Engineer: The target is a histidine kinase from Sediminicola, possibly just one domain of it: MKEVPHLNYIRELSGGDEVLEKKFIALIKNEFPIEKEIYLENLEDKKYKDTRQMVQKLKPKLNFLGLQEGYRLALRYEEDLQYEDPKLQKEFLEILERIESYINTL

The starting nanobody, numbered sequentially along its chain, is: QVQLVESGGGLVQAGGSLRLSCAASRSDVFIITMGWYRQAPGKQRELVADISVPGIPNYADSVKGRFTIARDNAKNTAYLQMNSLKPEDTAVYYCNAWVVGDSFGYLWGQGTQVTVSS

Predicted starting complex, target first:
């Protein structure tokens, strides 16, 4: 993956309202680490139905942070997990780590 | 406070077309994505298509080239044009929106039956 997270979507939705922008960023910073931890636990335990549910919760944040290719990968990964196939887990983890590093700078 | 109002659907012969629409009511939340999932009897709900605020669409592999999703941001409405319909497209189609206000959340429509006869 060559794309990087950014705030362009958040700023567009905020319409230049810095208070609203900060609110959206805070919501991501509050939810993402917890969701990532639960995702990893479910994947490690091979609970693919639960893993899929966590991908469903995480994927909108990829879109919101401008990761369009990552969002498409998450859609394919979600479909694969429906059939208990975690073949995209490495690629998805790389995306999550990129998001984590990014939101820590915010 | 935000509700998704769906329209369209129905019975059509294989090879035919249908157009679904989904409108968000007046809203104090921001709509990040809108789209459709579908669920056939005895199957899991699966993504069909969605579209983001900038208008970037995503499609399930099973519908690529046959379905087109579009969004009218001024009306908070998404449209799903379904062409070259096949019997395997038969399902209840649920409009879905990912939103943000005081928190993140998903909104779901009531569902619209699409039946494709052979």

Analyst: All structures and binding outcomes here are predictions drawn from modelled interfaces, not measurements.

Engineer: What does S52N do in the binder's CDR2?

Analyst: The modelled interface improves. Ser52 only grazes the target's Asn63, whereas Asn52 rests against it and hydrogen-bonds to both Asn63 and Gln68. The longer amide probably reaches polar partners that serine cannot. The binder's Val53 also picks up the target's Glu12 and Leu13, although contacts with Leu75 and Gln82 go. This becomes the parent sequence.

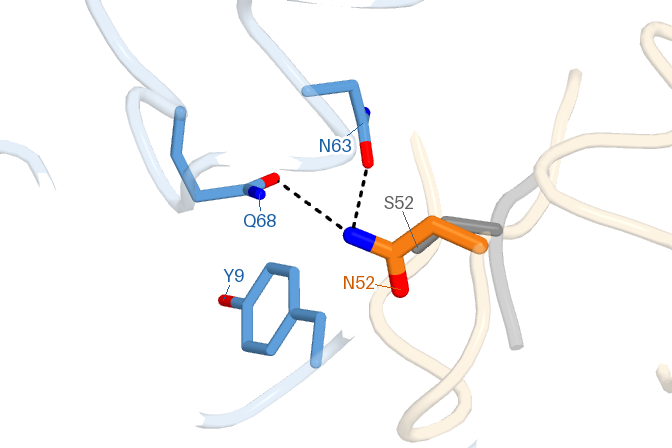
S52N beside target Tyr9, Asn63 and Gln68, with the old side chain gray, the new one orange and target residues blue. The close-ups each come from a single predicted structure, whose polar contacts are dashed; the description keeps to bonds found in a majority of the models.

Engineer: How about F30M+I56W?

Analyst: That is a much poorer predicted binder. In CDR1, Phe30 lies against the target's hydrophobic Leu13, Leu20 and Phe24, and methionine misses Leu20. In CDR2, Trp56 meets the target's Gln68 as isoleucine does, but the binder's Asn52 loses its hydrogen bond there. Either swap could be responsible.

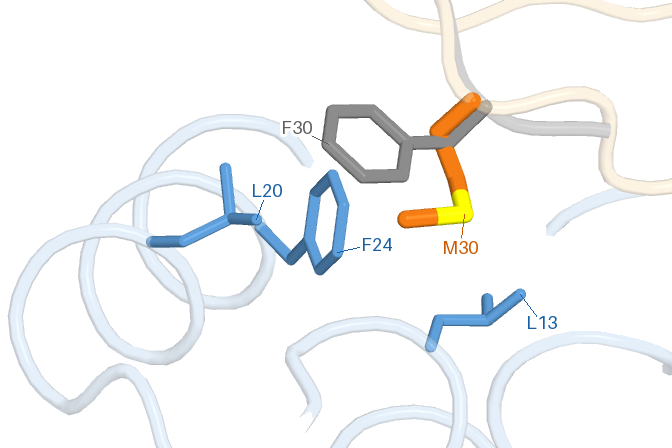
F30M with target Leu13, Leu20 and Phe24.

Engineer: And F30G+I56Y at the same positions?

Analyst: Predicted affinity falls sharply. No reliable bound arrangement emerges, so there are no new contacts to read. Glycine removes the ring covering the target's hydrophobic patch, a plausible cost, but its effect cannot be separated from the tyrosine's.

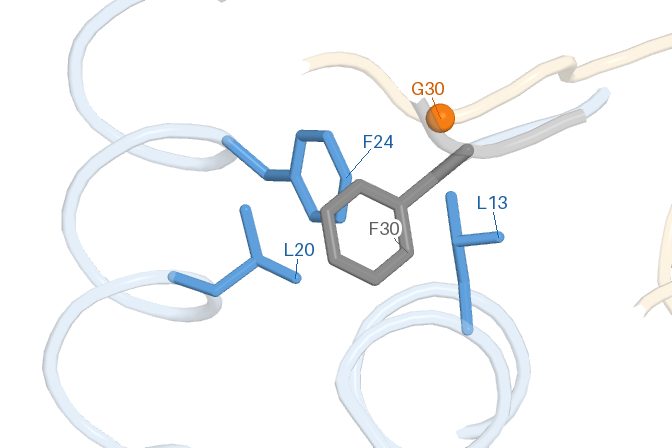
F30G with target Leu13, Leu20 and Phe24.

Engineer: What happens with F30W+P57Y?

Analyst: The modelled interface deteriorates badly. Trp30 keeps the target's Leu20 and Phe24 but loses Leu13. The binder's Pro57 only skims the target's Arg72, and tyrosine finds no lasting partner. Asn52 and Val53 of the binder also lose contacts, so either larger ring may be shifting CDR2.

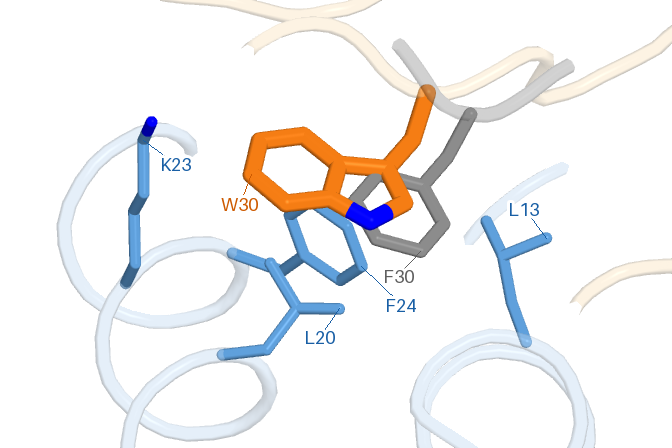
F30W with target Leu13, Leu20, Lys23 and Phe24.

Engineer: What about two methionines, I32M+P54M?

Analyst: The result is a far poorer predicted binder, with no dependable placement on the target. In the parent sequence, Ile32 touches the target's Phe64 and Pro54 its Tyr9. Flexible chains may fit these aromatics less well than compact ones, but no contacts are available to show it.

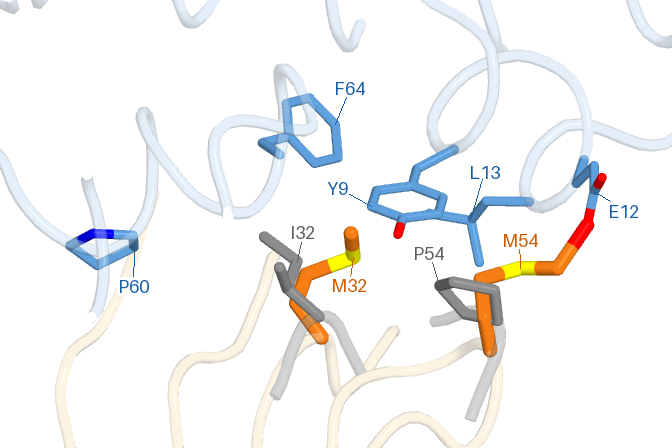
I32M+P54M with target Tyr9, Glu12, Leu13, Pro60 and Phe64.

Engineer: What does P54L do alone?

Analyst: Predicted affinity falls steeply. Leucine still meets the target's Tyr9, but the binder's Val53 loses Glu12 and Leu13, and its Asn52 no longer nestles against Asn63. Despite some gains elsewhere, the bulkier residue seems to unsettle its CDR2 neighbors.

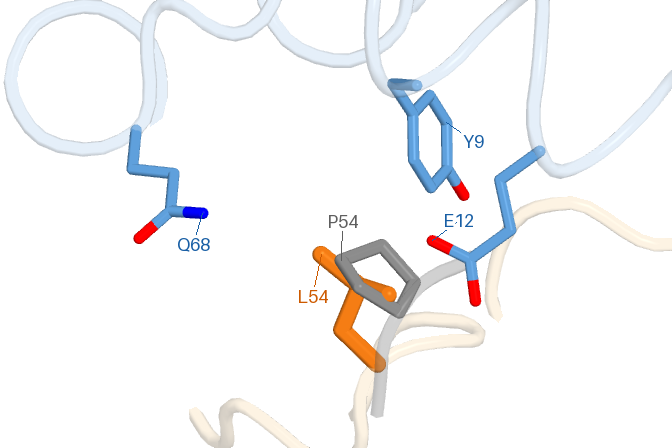
P54L with target Tyr9, Glu12 and Gln68.

Engineer: How does F104T fare in CDR3?

Analyst: It is a poorer predicted binder. Phe104 spans the target's Leu27, Ile28, Glu31, Lys61 and Phe64, while threonine merely brushes Leu27. A small polar side chain probably leaves that largely greasy surface uncovered. The backbone hydrogen bond from the binder's Gly101 to the target's Lys23 also disappears.

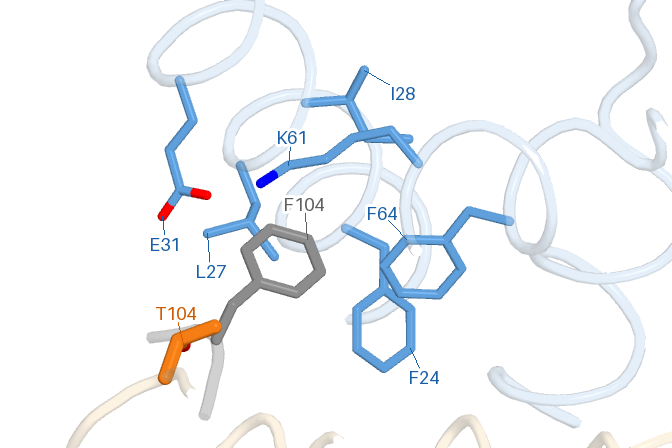
F104T with target Phe24, Leu27, Ile28, Glu31, Lys61 and Phe64.

Engineer: And F30H+V100I?

Analyst: Predicted affinity rises. His30 preserves phenylalanine's contacts with the target's Leu13, Leu20 and Phe24. In CDR3, Val100 touches Phe24, and isoleucine extends to Leu27 and Phe64 as well, although the binder's Gly101 loses its bond to Lys23. Fuller hydrophobic packing is a plausible reason, but neither swap is isolated. Both enter the parent sequence.

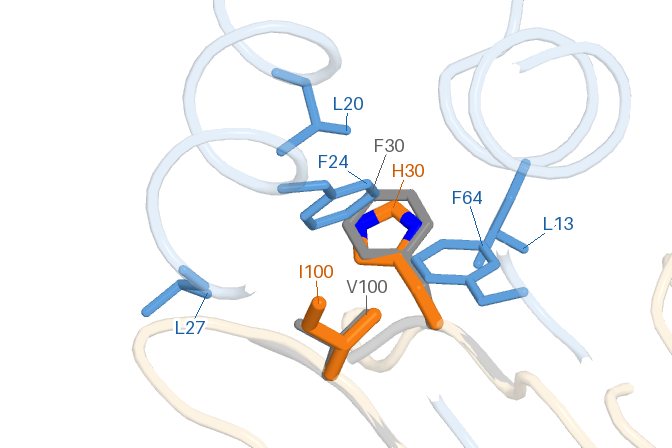
F30H+V100I with target Leu13, Leu20, Phe24, Leu27 and Phe64.

Engineer: What comes of I56L?

Analyst: The modelled interface deteriorates. Both isomers lie against the target's Gln68. The binder's Ile100 loses the target's Phe64, while its Gly101 regains the bond to Lys23. Branching may matter at position 56, but the local contacts do not explain the decline.

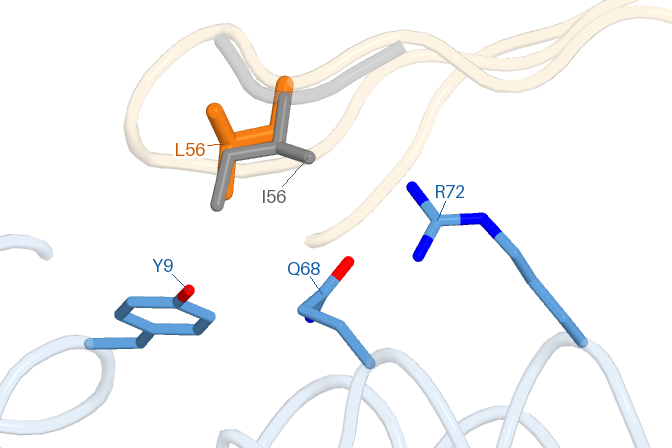
I56L with target Tyr9, Gln68 and Arg72.

Engineer: What about the polar pair T33N+I56D?

Analyst: Predicted affinity falls a long way. The binder's Thr33 touches the target's Asn63 and its Ile56 touches Gln68, yet neither replacement holds a stable contact. The binder also loses the Asn52 hydrogen bond to Asn63 and the His30 contact with Leu13. These polar target residues may need a fitting surface more than extra polarity, though the swaps cannot be judged separately.

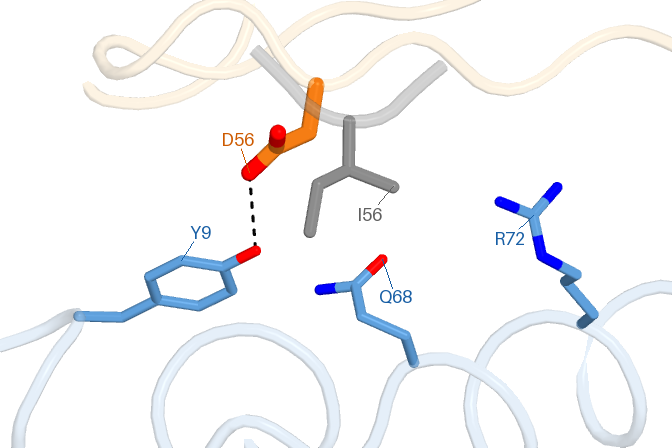
I56D with target Tyr9, Gln68 and Arg72.

Engineer: How does P57A+F104I compare?

Analyst: It is a much poorer predicted binder, and its position on the target is unresolved. Isoleucine is hydrophobic but lacks the broad ring that reaches the target's Leu27, Ile28, Glu31 and Lys61. Replacing the binder's Pro57 could also loosen CDR2, so the cause stays open.

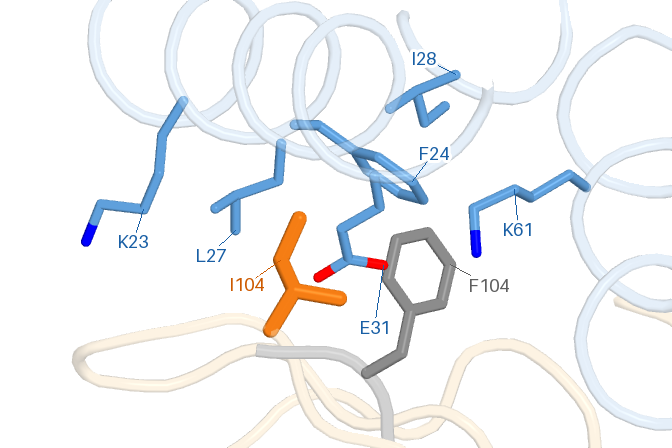
F104I with target Lys23, Phe24, Leu27, Ile28, Glu31 and Lys61.

Engineer: What does P54Y do?

Analyst: The modelled interface deteriorates severely. Tyrosine keeps proline's contact with the target's Tyr9, and the binder's Ile32 gains a backbone hydrogen bond to that residue. However, the binder's Asn52 loses its bonds to Asn63 and Gln68, suggesting that the ring displaces the loop.

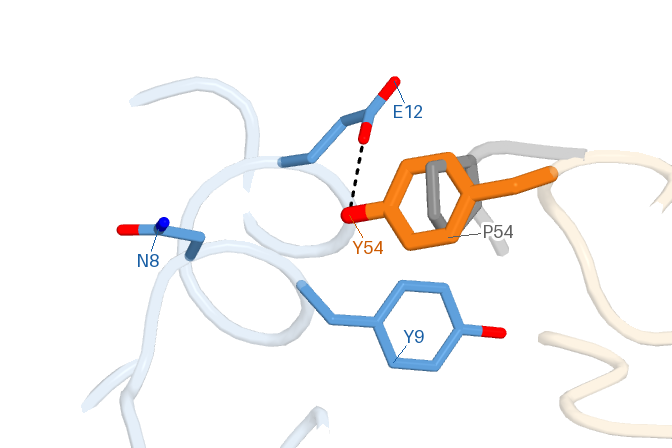
P54Y with target Asn8, Tyr9 and Glu12.

Engineer: And I56V?

Analyst: Predicted affinity falls markedly. Valine still touches the target's Gln68, and the binder's Tyr106 even gains a hydrogen bond to the target's Gln56. The contacts do not account for so large a drop. With leucine also poorer, isoleucine's particular length and shape may matter.

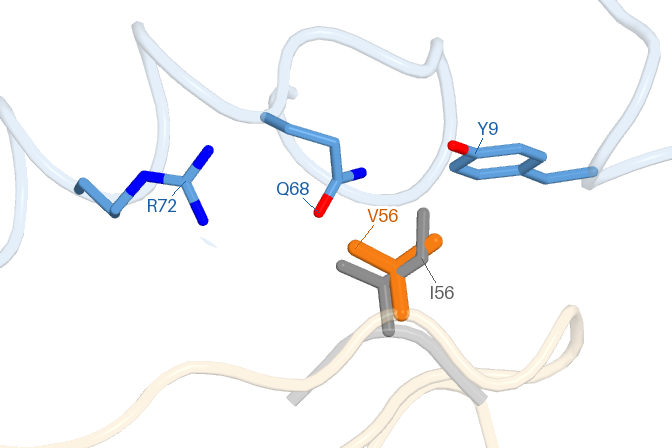
I56V with target Tyr9, Gln68 and Arg72.

Engineer: What happens with T33L+G101L?

Analyst: This is a better predicted binder. Thr33 touches only the target's Asn63, whereas leucine adds Pro60 and Tyr71, whose rings suit a nonpolar partner. Gly101 hardly meets the target, while Leu101 forms a backbone hydrogen bond to its Lys23. The binder's Val53 gains Phe64, though its Ile100 loses Leu27 and its Asp102 gives up a salt bridge to Lys23. The credit belongs to the pair, and both join the parent sequence.

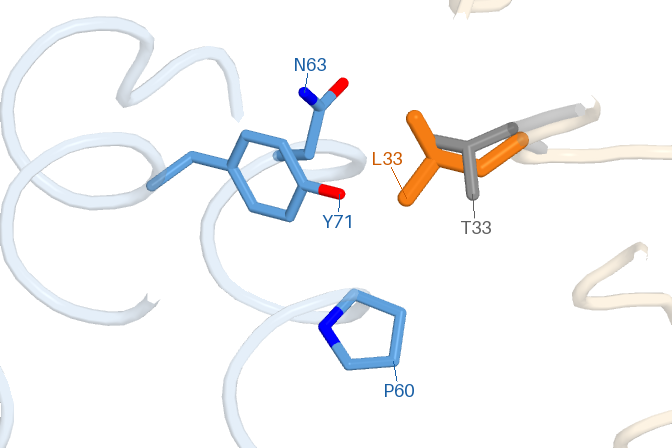
T33L with target Pro60, Asn63 and Tyr71.

Engineer: How does P54L behave in this parent sequence?

Analyst: The modelled interface deteriorates. Leucine reaches the target's Glu12 as well as Tyr9, but the binder's Asn52 loses its bond to Gln68 and its Val53 leaves Phe64. As in the earlier step, the extra bulk appears to fit poorly.

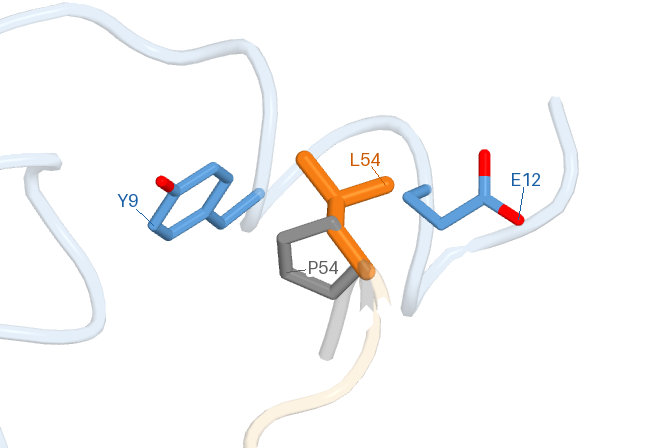
P54L with target Tyr9 and Glu12.

Engineer: And combined as P54L+W98E?

Analyst: Predicted affinity falls heavily. Leu54 again meets the target's Tyr9 and Glu12. In CDR3, Trp98 lies against the target's Lys57 and Pro60, while glutamate keeps Pro60 and hydrogen-bonds to Asn63 and Tyr71. The binder's Leu33 loses Pro60 and Asn63. The drop exceeds that of P54L alone, suggesting that the new bonds do not repay the lost packing.

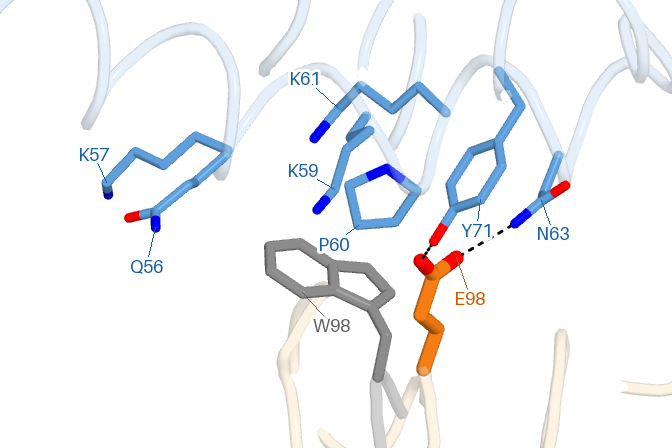
W98E with target Gln56, Lys57, Lys59, Pro60, Lys61, Asn63 and Tyr71.

Engineer: What about V53A+W98E?

Analyst: That is a far poorer predicted binder. Val53 contacts the target's Tyr9, Glu12, Leu13 and Phe64, while alanine only grazes Glu12 and Leu13. Glu98 again bonds to Asn63 and Tyr71 as the binder's Leu33 loses Pro60 and Asn63. Even a new salt bridge from the binder's Asp50 to the target's Arg72 does not compensate. Both swaps shed nonpolar surface, and either could contribute.

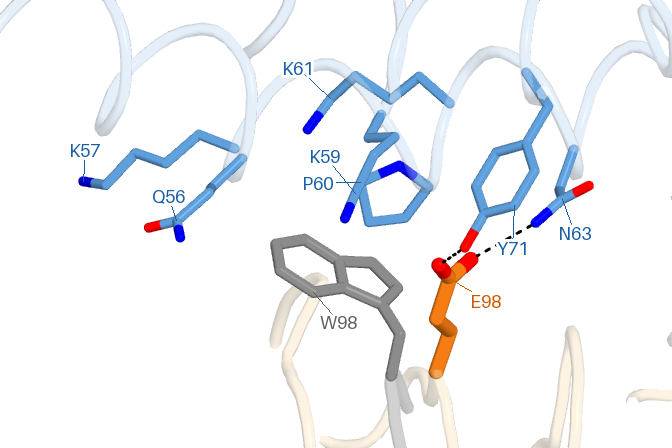
W98E with target Gln56, Lys57, Lys59, Pro60, Lys61, Asn63 and Tyr71.

Engineer: What does P54G do?

Analyst: Predicted affinity is essentially unchanged, so the parent sequence keeps proline. Glycine only skims the target's Tyr9 and Glu12, while the binder's Trp98 and Phe104 gain Phe64. The binder's Asn52 and Val53 lose the same contacts as with P54L in this parent, so those losses alone cannot explain leucine's cost. Small size may matter more here than rigidity or touching Tyr9.

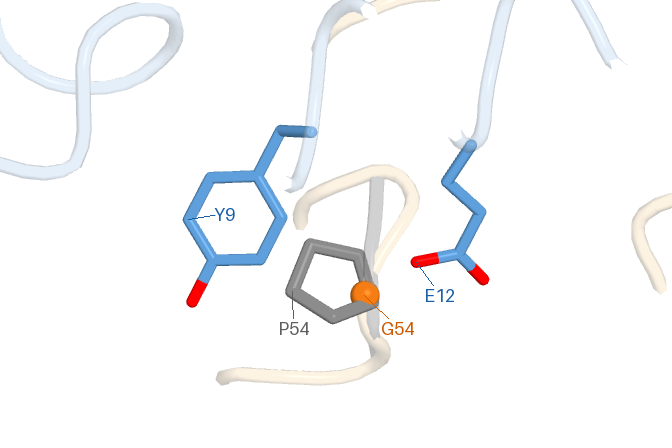
P54G with target Tyr9 and Glu12.

Engineer: Which design comes out best overall?

Analyst: The one carrying F30H+T33L+S52N+V100I+G101L. It is a far better predicted binder than the start, with a confidently modelled interface.

Its sequence is: QVQLVESGGGLVQAGGSLRLSCAASRSDVHIILMGWYRQAPGKQRELVADINVPGIPNYADSVKGRFTIARDNAKNTAYLQMNSLKPEDTAVYYCNAWVILDSFGYLWGQGTQVTVSS

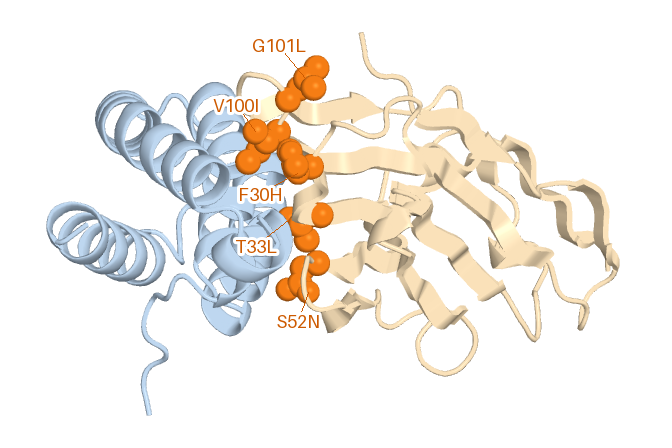
The final complex, with the target pale blue, the binder pale orange and side chains that differ from the start as orange spheres.

Engineer: So what does this target want from a binder?

Analyst: The predictions favor close coverage of its exposed hydrophobic surface. On the binder, that means a modest ring at 30 against the target's Leu13, Leu20 and Phe24, and phenylalanine at 104 across Leu27, Ile28, Glu31 and Lys61. The binder's Ile32, Val53 and Ile100 gather around the target's Phe64, with Leu33 and Trp98 at its Pro60. Leu101 adds a backbone bond to the target's Lys23. The residues at 30, 33, 100 and 101 have support only as pairs.

In CDR2, the predictions favor asparagine at 52 bonding to the target's Asn63 and Gln68, proline or glycine at 54, and isoleucine at 56. They disfavor bulk at 54, even close substitutes at 56, shrinking Phe104, and trading nonpolar packing for extra polar contacts.